The target is a RutC family protein from Smittium culicis.

Target sequence: MSSIQEVQVPNFPVGQAPYSRAIKAGETVYVSGQLAFDLNTNEFVNGDIVEQTNLCILNVKRVVEAAGSSLDKVVKVTVFLADINDWPAMNVEYAKHFLKPAPARSAFQVAALPFGAKIEMECIAVTN

Starting nanobody, numbered sequentially along the chain: QVQLVETGGGLVQPGGSLRLSCAASGFTFSEKDMGWARQVPGKGLEWVSYIMYDGLTAYQDSVKGRFTISRDNAKSTVYLQMNSLKPEDTAVYYCATNTGGFMEISAAESWGQGTQVTVSS

The two are predicted to dock like this:
Amino acid sequence: MSSIQEVQVPNFPVGQAPYSRAIKAGETVYVSGQLAFDLNTNEFVNGDIVEQTNLCILNVKRVVEAAGSSLDKVVKVTVFLADINDWPAMNVEYAKHFLKPAPARSAFQVAALPFGAKIEMECIAVTN
Amino acid sequence: QVQLVETGGGLVQPGGSLRLSCAASGFTFSEKDMGWARQVPGKGLEWVSYIMYDGLTAYQDSVKGRFTISRDNAKSTVYLQMNSLKPEDTAVYYCATNTGGFMEISAAESWGQGTQVTVSS
Repeated sequence: MSSIQEVQVPNFPVGQAPYSRAIKAGETVYVSGQLAFDLNTNEFVNGDIVEQTNLCILNVKRVVEAAGSSLDKVVKVTVFLADINDWPAMNVEYAKHFLKPAPARSAFQVAALPFGAKIEMECIAVTN
Repeated sequence: QVQLVETGGGLVQPGGSLRLSCAASGFTFSEKDMGWARQVPGKGLEWVSYIMYDGLTAYQDSVKGRFTISRDNAKSTVYLQMNSLKPEDTAVYYCATNTGGFMEISAAESWGQGTQVTVSS
């Protein structure tokens, strides 16, 4: 029996925009693009690519955990970079969080990101 | 139709404080990001602070720790608390609507009329 539920993330602000932070549909979780927000203050951190990658992934982590999943159950990641030259440093930090078997991934440069961010990340996870 | 009305500007001494308010109407306030930009004399328009529909915030580096943006969805109002004001904060301050967190002047959807802040002894 599949159902569609909006994921409620504790201590993460909730708005009424025309999209959800994440949707759980059956055993699959779809996570909206995450940015480098401080997990305690929810203020955007205009740090370097390493700091922003870390925070971006920690924000993904709190969302998937709220959905009953975990980082090791993420199956697909899409990485949006403001500057493709940040790819190597992003990869080093990324690899600290996504252990083998790593999720399927696309990563590429975009024209702009919110807040002047260096990185945004979305993902798909499973709960089984 | 969208209307944004800024209030709370004025003349203040260095180190002083002001609180700006922006009353919004003509759209579903809880669905929009809101921001403050300023027109510094002799310079172009620059963003100051941004608050997303869901309350996430961002600040220009020169105002971090001194300015605080907040919103009250029940009153359709966004605020900018400005503490430890400096002469370089002198500007016309504008409220703007946006979506998606893009802090580019050209990405703003609607603007208010502005309120003057003057920091001088």

All structures and binding changes here are computed by a structure prediction model, not measured.

Q: What happens when the binder's CDR2 takes Tyr50→Phe, Ala58→Pro and Tyr59→Arg?

A: Predicted affinity decreases. Neither the starting design nor the mutant docks reliably, so no contacts explain the difference. The starting design remains the template, the best design so far.

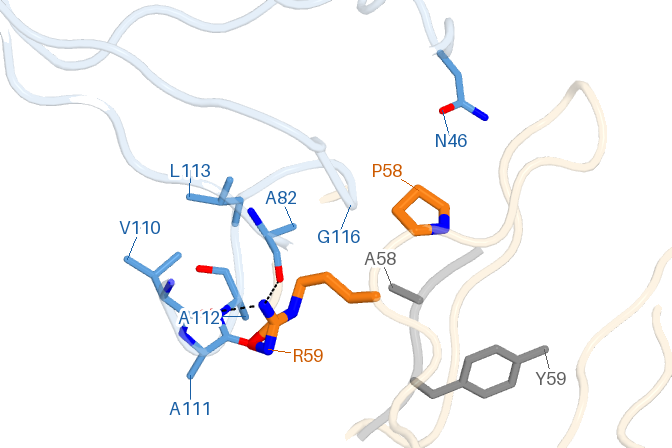
Binder Tyr59→Arg and Ala58→Pro near target Asn46, Ala112 and Leu113, with the old binder overlaid on the new pose (old side chains gray, new orange, target blue). These views use one predicted model apiece and draw its polar contacts as dashes; only those that persist from model to model count as bonds in the text.

Q: What about Ser30→Glu in CDR1, Asp54→Ala in CDR2 and Gly101→Met in CDR3?

A: This mutant is expected to be a weaker binder. Its placement is also uncertain, leaving nothing to interpret, and the template stays.

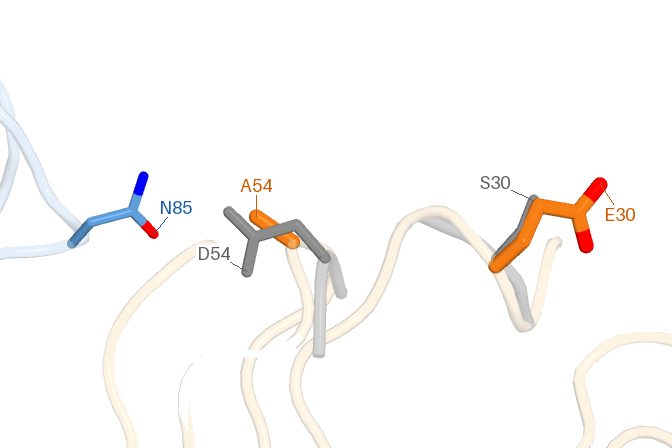
Binder Asp54→Ala and Ser30→Glu with target Asn85, the old binder overlaid on the new pose.

Q: What does Glu31→Ala in CDR1 do alone?

A: The modelled interaction gets much stronger. The binder now settles into a defined position, with Ala31 grazing target Gln16, Ala17 and Pro18. Such light contact suggests that the gain comes from removing glutamate, which may be too long or too charged to sit against this loop. This mutant becomes the template.

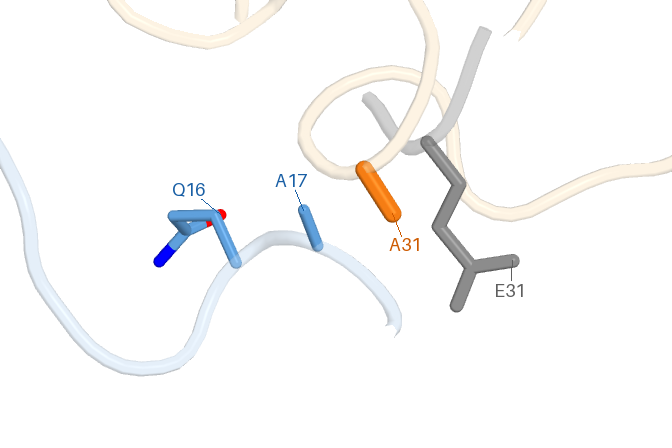
Binder Glu31→Ala beside target Gln16 and Ala17.

Q: How does Asp54→Val in CDR2 fare?

A: Predicted affinity decreases sharply. Asp54 rests against target Phe12 and Pro13 and forms a salt bridge with target Arg21. Valine cannot pair with that positive charge, which may be why this mutant no longer docks reliably. The template keeps aspartate.

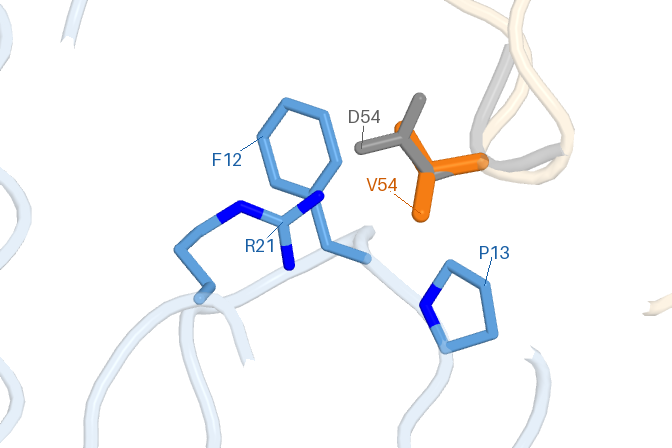
Binder Asp54→Val near target Phe12, Pro13 and Arg21, overlaid on the template's pose.

Q: What follows from Thr57→Ala and Tyr59→Phe in CDR2, with Phe102→Ile in CDR3?

A: Predicted affinity is essentially unchanged. Binder residue 57 hydrogen-bonds to target Asn42 and Phe44 backbone to backbone, which alanine does too. Phe59 lies against target Glu43 as tyrosine did, despite lacking the hydroxyl. Ile102 gives up phenylalanine's packing against target Ala112, Leu113 and Pro114, at no evident net cost. None of these mutations is kept.

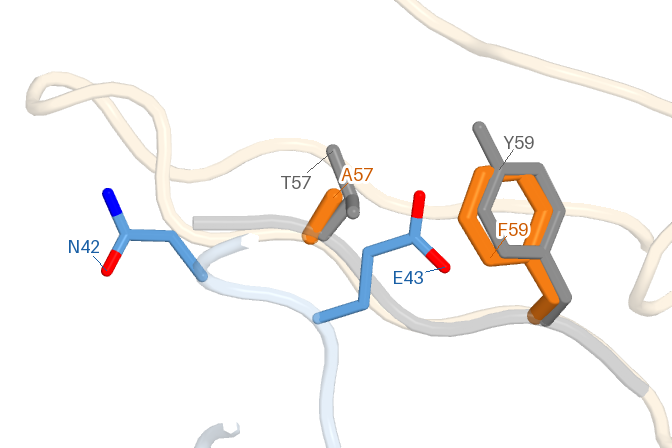
Binder Thr57→Ala and Tyr59→Phe beside target Asn42 and Glu43.

Q: What is the effect of Gly101→Val in CDR3?

A: The mutant is expected to be a much weaker binder. Gly101 brushes target Pro114 and Phe115, whereas with valine the docking becomes uncertain. A branched side chain may crowd that loop or restrict a backbone shape that glycine allows. Glycine stays.

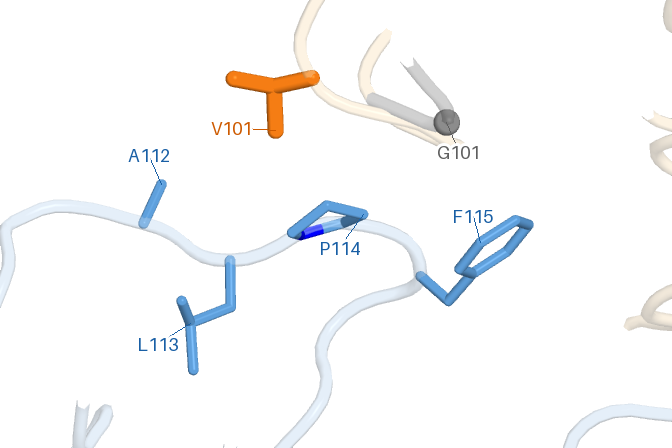
Binder Gly101→Val near target Pro114 and Phe115, overlaid on the template's pose.

Q: And Glu104→Asp, also in CDR3?

A: The modelled interaction gets far weaker. Glu104 only skims target Ala112, and aspartate keeps the charge while being one carbon shorter, yet the binder loses its defined position. The contacts do not explain this, and the template stands.

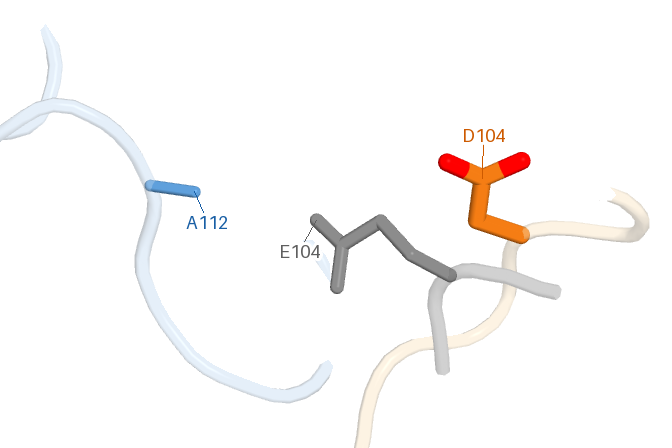
Binder Glu104→Asp near target Ala112.

Q: How does CDR2 respond to Tyr50→Phe, Tyr53→Lys and Asp54→Gly?

A: Predicted affinity decreases steeply. In the template, Tyr50 leans on target Phe115, and Tyr53 covers target Gln16, Ala17 and Tyr19. The mutant, which has no dependable placement, removes the partner of target Arg21 and adds a positive charge next door. Both could hurt, but they are not tested separately here. The mutant is dropped.

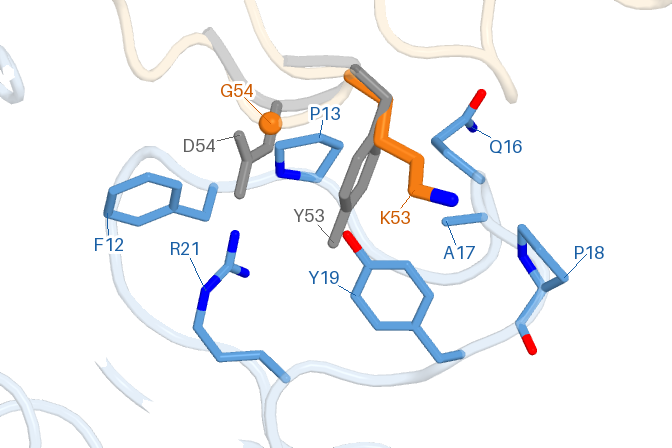
Binder Tyr53→Lys and Asp54→Gly near target Gln16, Tyr19 and Arg21, overlaid on the template's pose.

Q: What comes of Ser30→Arg in CDR1, with Asp54→Asn and Gly55→Val in CDR2?

A: A much weaker binder is expected. The template's Ser30 hydrogen-bonds to target Gln16, and its Gly55 lightly meets target Asn42. Both small residues become bulky, while asparagine keeps aspartate's shape without its charge. Any of these could account for the uncertain docking, and none is carried forward.

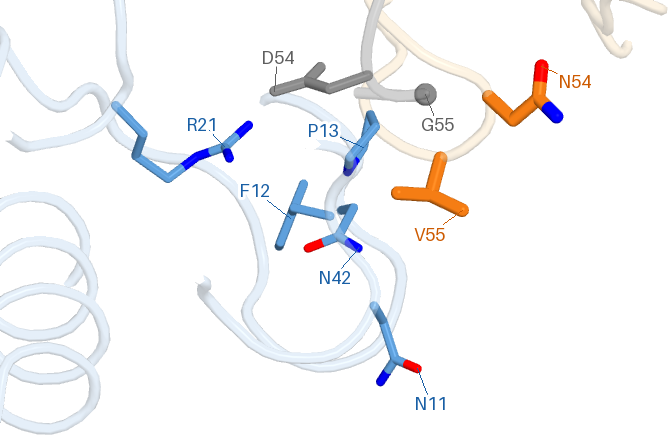
Binder Asp54→Asn and Gly55→Val near target Phe12, Arg21 and Asn42, overlaid on the template's pose.

Q: What does Asp54→Lys in CDR2 do alone?

A: The modelled interaction gets much weaker, and no reliable docking remains. Lysine replaces the salt bridge to target Arg21 with a like charge, so repulsion is a plausible cause. The template is unchanged.

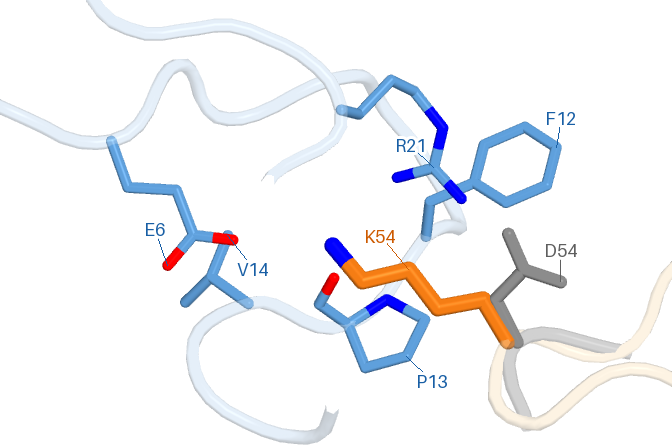
Binder Asp54→Lys near target Phe12, Pro13 and Arg21, overlaid on the template's pose.

Q: How do Tyr50→Phe and Leu56→Phe in CDR2 combine with Phe102→Ile in CDR3?

A: Predicted affinity decreases greatly, and the placement becomes uncertain. Leu56 nestles among target Phe12, Phe37 and Asn42, where a rigid ring may not fit. Ile102 was tolerated in an earlier combination, which points toward the other two mutations without settling the matter. All three are discarded.

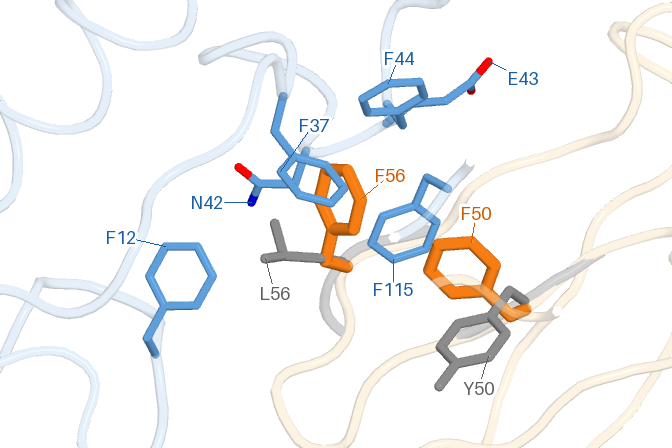
Binder Leu56→Phe and Tyr50→Phe near target Phe12, Phe37 and Phe115, overlaid on the template's pose.

Q: What about Asp54→Glu and Tyr59→Lys in CDR2, with Gly101→Ser in CDR3?

A: This mutant is expected to be a far weaker binder. Glutamate retains a charge that could pair with target Arg21, and lysine could in principle pair with target Glu43, but no dependable complex emerges. The longer acid may be misplaced, or losing Tyr59's ring or Gly101's flexibility may be responsible. The template stays.

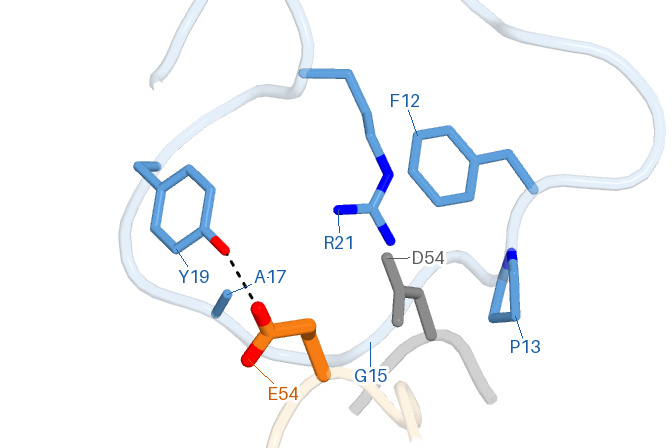
Binder Asp54→Glu near target Phe12, Pro13 and Arg21.

Q: What happens with Ser30→Thr in CDR1, plus Tyr50→Phe and Tyr53→Asp in CDR2?

A: Predicted affinity increases. Asp53 trades tyrosine's packing against target Gln16, Ala17 and Tyr19 for contact with target Gly15 and Ala17, plus hydrogen bonds to the backbone of Gln16 and Ala17. A carboxylate suits exposed backbone NH groups, making this a plausible source of the gain, though it is not isolated.

Thr30 packs against target Gln16 in place of serine's hydrogen bond, and Phe50 keeps the contact with target Phe115. Elsewhere, binder Asp54 and Thr99 lose their packing against target Phe12 and Pro18, respectively. This mutant becomes the template.

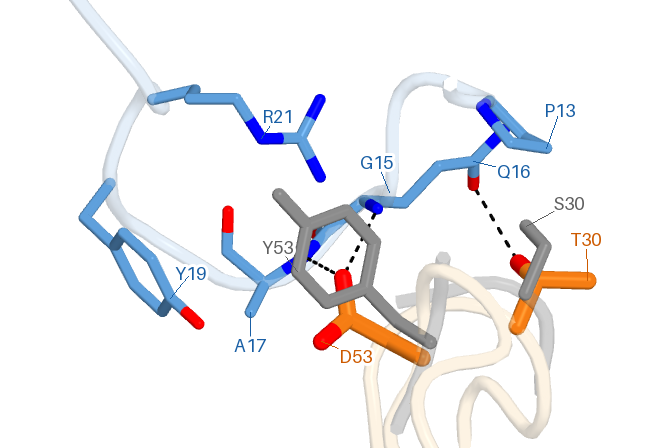
Binder Tyr53→Asp and Ser30→Thr beside target Gly15, Gln16 and Ala17.

Q: How does Gly100→Ser in CDR3 fare?

A: The modelled interaction gets much weaker. Gly100 just reaches target Pro114, while serine makes no consistent contact, and binder Asp53 stops packing against target Ala17. These small changes hardly explain the drop, though CDR3 may need glycine's flexibility. Glycine is retained.

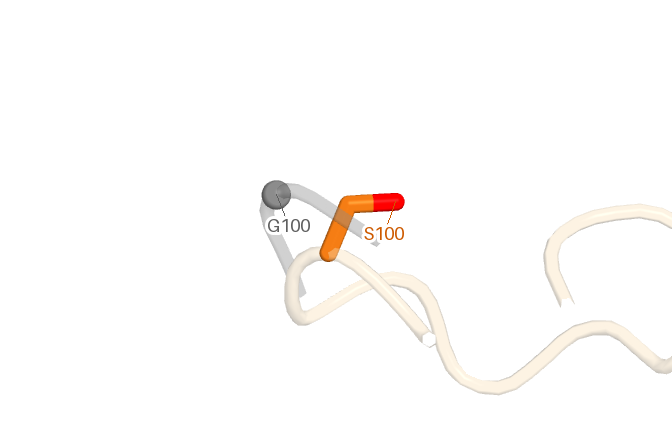
Binder Gly100→Ser, with no target residue close enough to be drawn.

Q: What follows from Thr30→Val in CDR1, with Asp54→Val and Leu56→Gln in CDR2?

A: The mutant is expected to be a stronger binder. Val30 still lies against target Gln16. Gln56 keeps leucine's neighbours, target Phe12, Phe37 and Asn42, so a flexible polar side chain also fits there. Val54 exchanges the salt bridge with target Arg21 for nonpolar packing against target Phe12, while binder Asp53 loses its packing against target Ala17.

Asp54→Val was very costly on the earlier template, so context matters. Perhaps Asp53 now anchors CDR2 and makes the salt bridge dispensable. No single mutation can be credited, and all three enter the template.

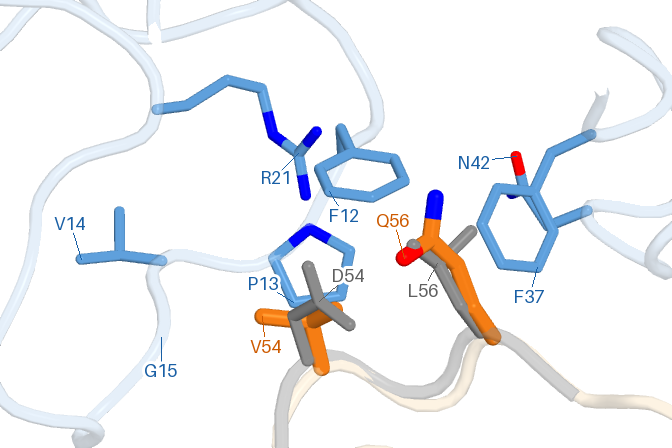
Binder Leu56→Gln and Asp54→Val near target Phe12, Arg21, Phe37 and Asn42.

Q: What comes of Asp53→Leu and Val54→Leu in CDR2, with Phe102→Ile in CDR3?

A: Predicted affinity decreases sharply. Leu53 packs against target Ala17 and Pro18 and makes a backbone-to-backbone hydrogen bond with Gln16, but lacks a carboxylate to grip that loop. Leu54 moves from target Phe12 to Gln16, Ala17, Tyr19 and Arg21, with a backbone hydrogen bond to Arg21. Ile102 only grazes target Ala112 and Leu113.

Binder Ala31 also loses its packing against target Gln16, and framework Asp61 its hydrogen bond to target Asn46. The new contacts apparently fail to offset these losses, and the template is kept.

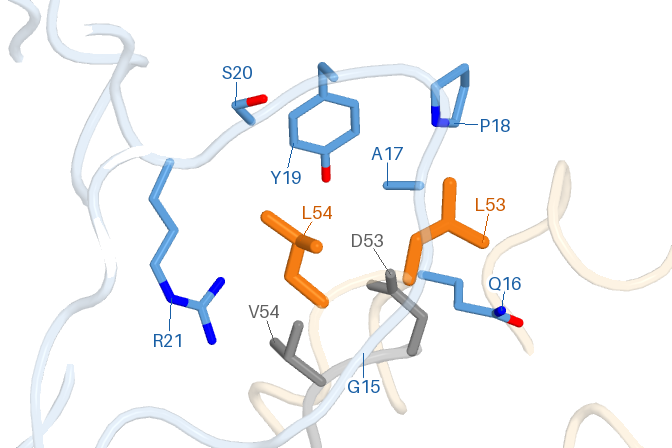
Binder Val54→Leu and Asp53→Leu beside target Gln16, Ala17, Tyr19 and Arg21.

The best design carries Ser30→Val, Glu31→Ala, Tyr50→Phe, Tyr53→Asp, Asp54→Val and Leu56→Gln. It docks confidently in the model and is expected to be a much stronger binder than the starting design.

Final sequence: QVQLVETGGGLVQPGGSLRLSCAASGFTFVAKDMGWARQVPGKGLEWVSFIMDVGQTAYQDSVKGRFTISRDNAKSTVYLQMNSLKPEDTAVYYCATNTGGFMEISAAESWGQGTQVTVSS

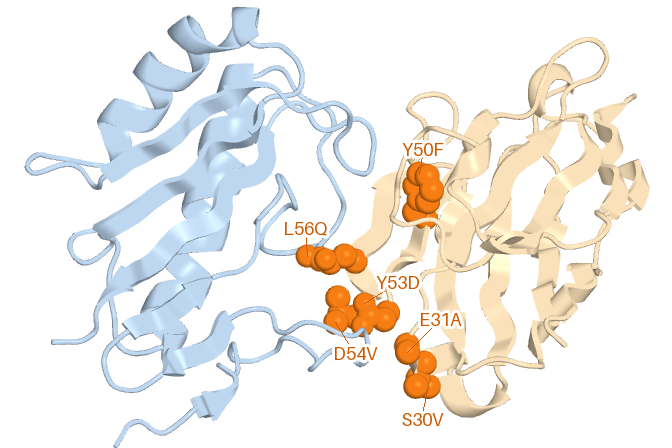
The whole final complex, target pale blue and binder pale orange, with side chains that differ from the start as orange spheres.

Against the target's Gln16 and Ala17, the predictions favor compact binder side chains: alanine at 31, the clearest single gain, valine at 30, and aspartate at 53 to hydrogen-bond with the backbone. Near target Phe12, they favor Val54 and Gln56 alongside Asp53. With Tyr53, they instead favor Asp54 paired with target Arg21.

Around target Ala112 to Gly116, the modelled interface uses the binder's nonpolar Phe50, Met52, Ala58, Phe102 and Met103, plus a backbone hydrogen bond from Gly101 to target Phe115. Along target Asn42 to Asn46, it uses the backbone of binder residue 57, an aromatic ring at 59 and a hydrogen bond from Asp61.

The predictions favor keeping binder Gly100, Gly101 and Glu104, and avoiding glutamate at 31 and lysine at 54. Less certainly, since these were tested only in combinations, they also disfavor phenylalanine at 56 and paired leucines at 53 and 54.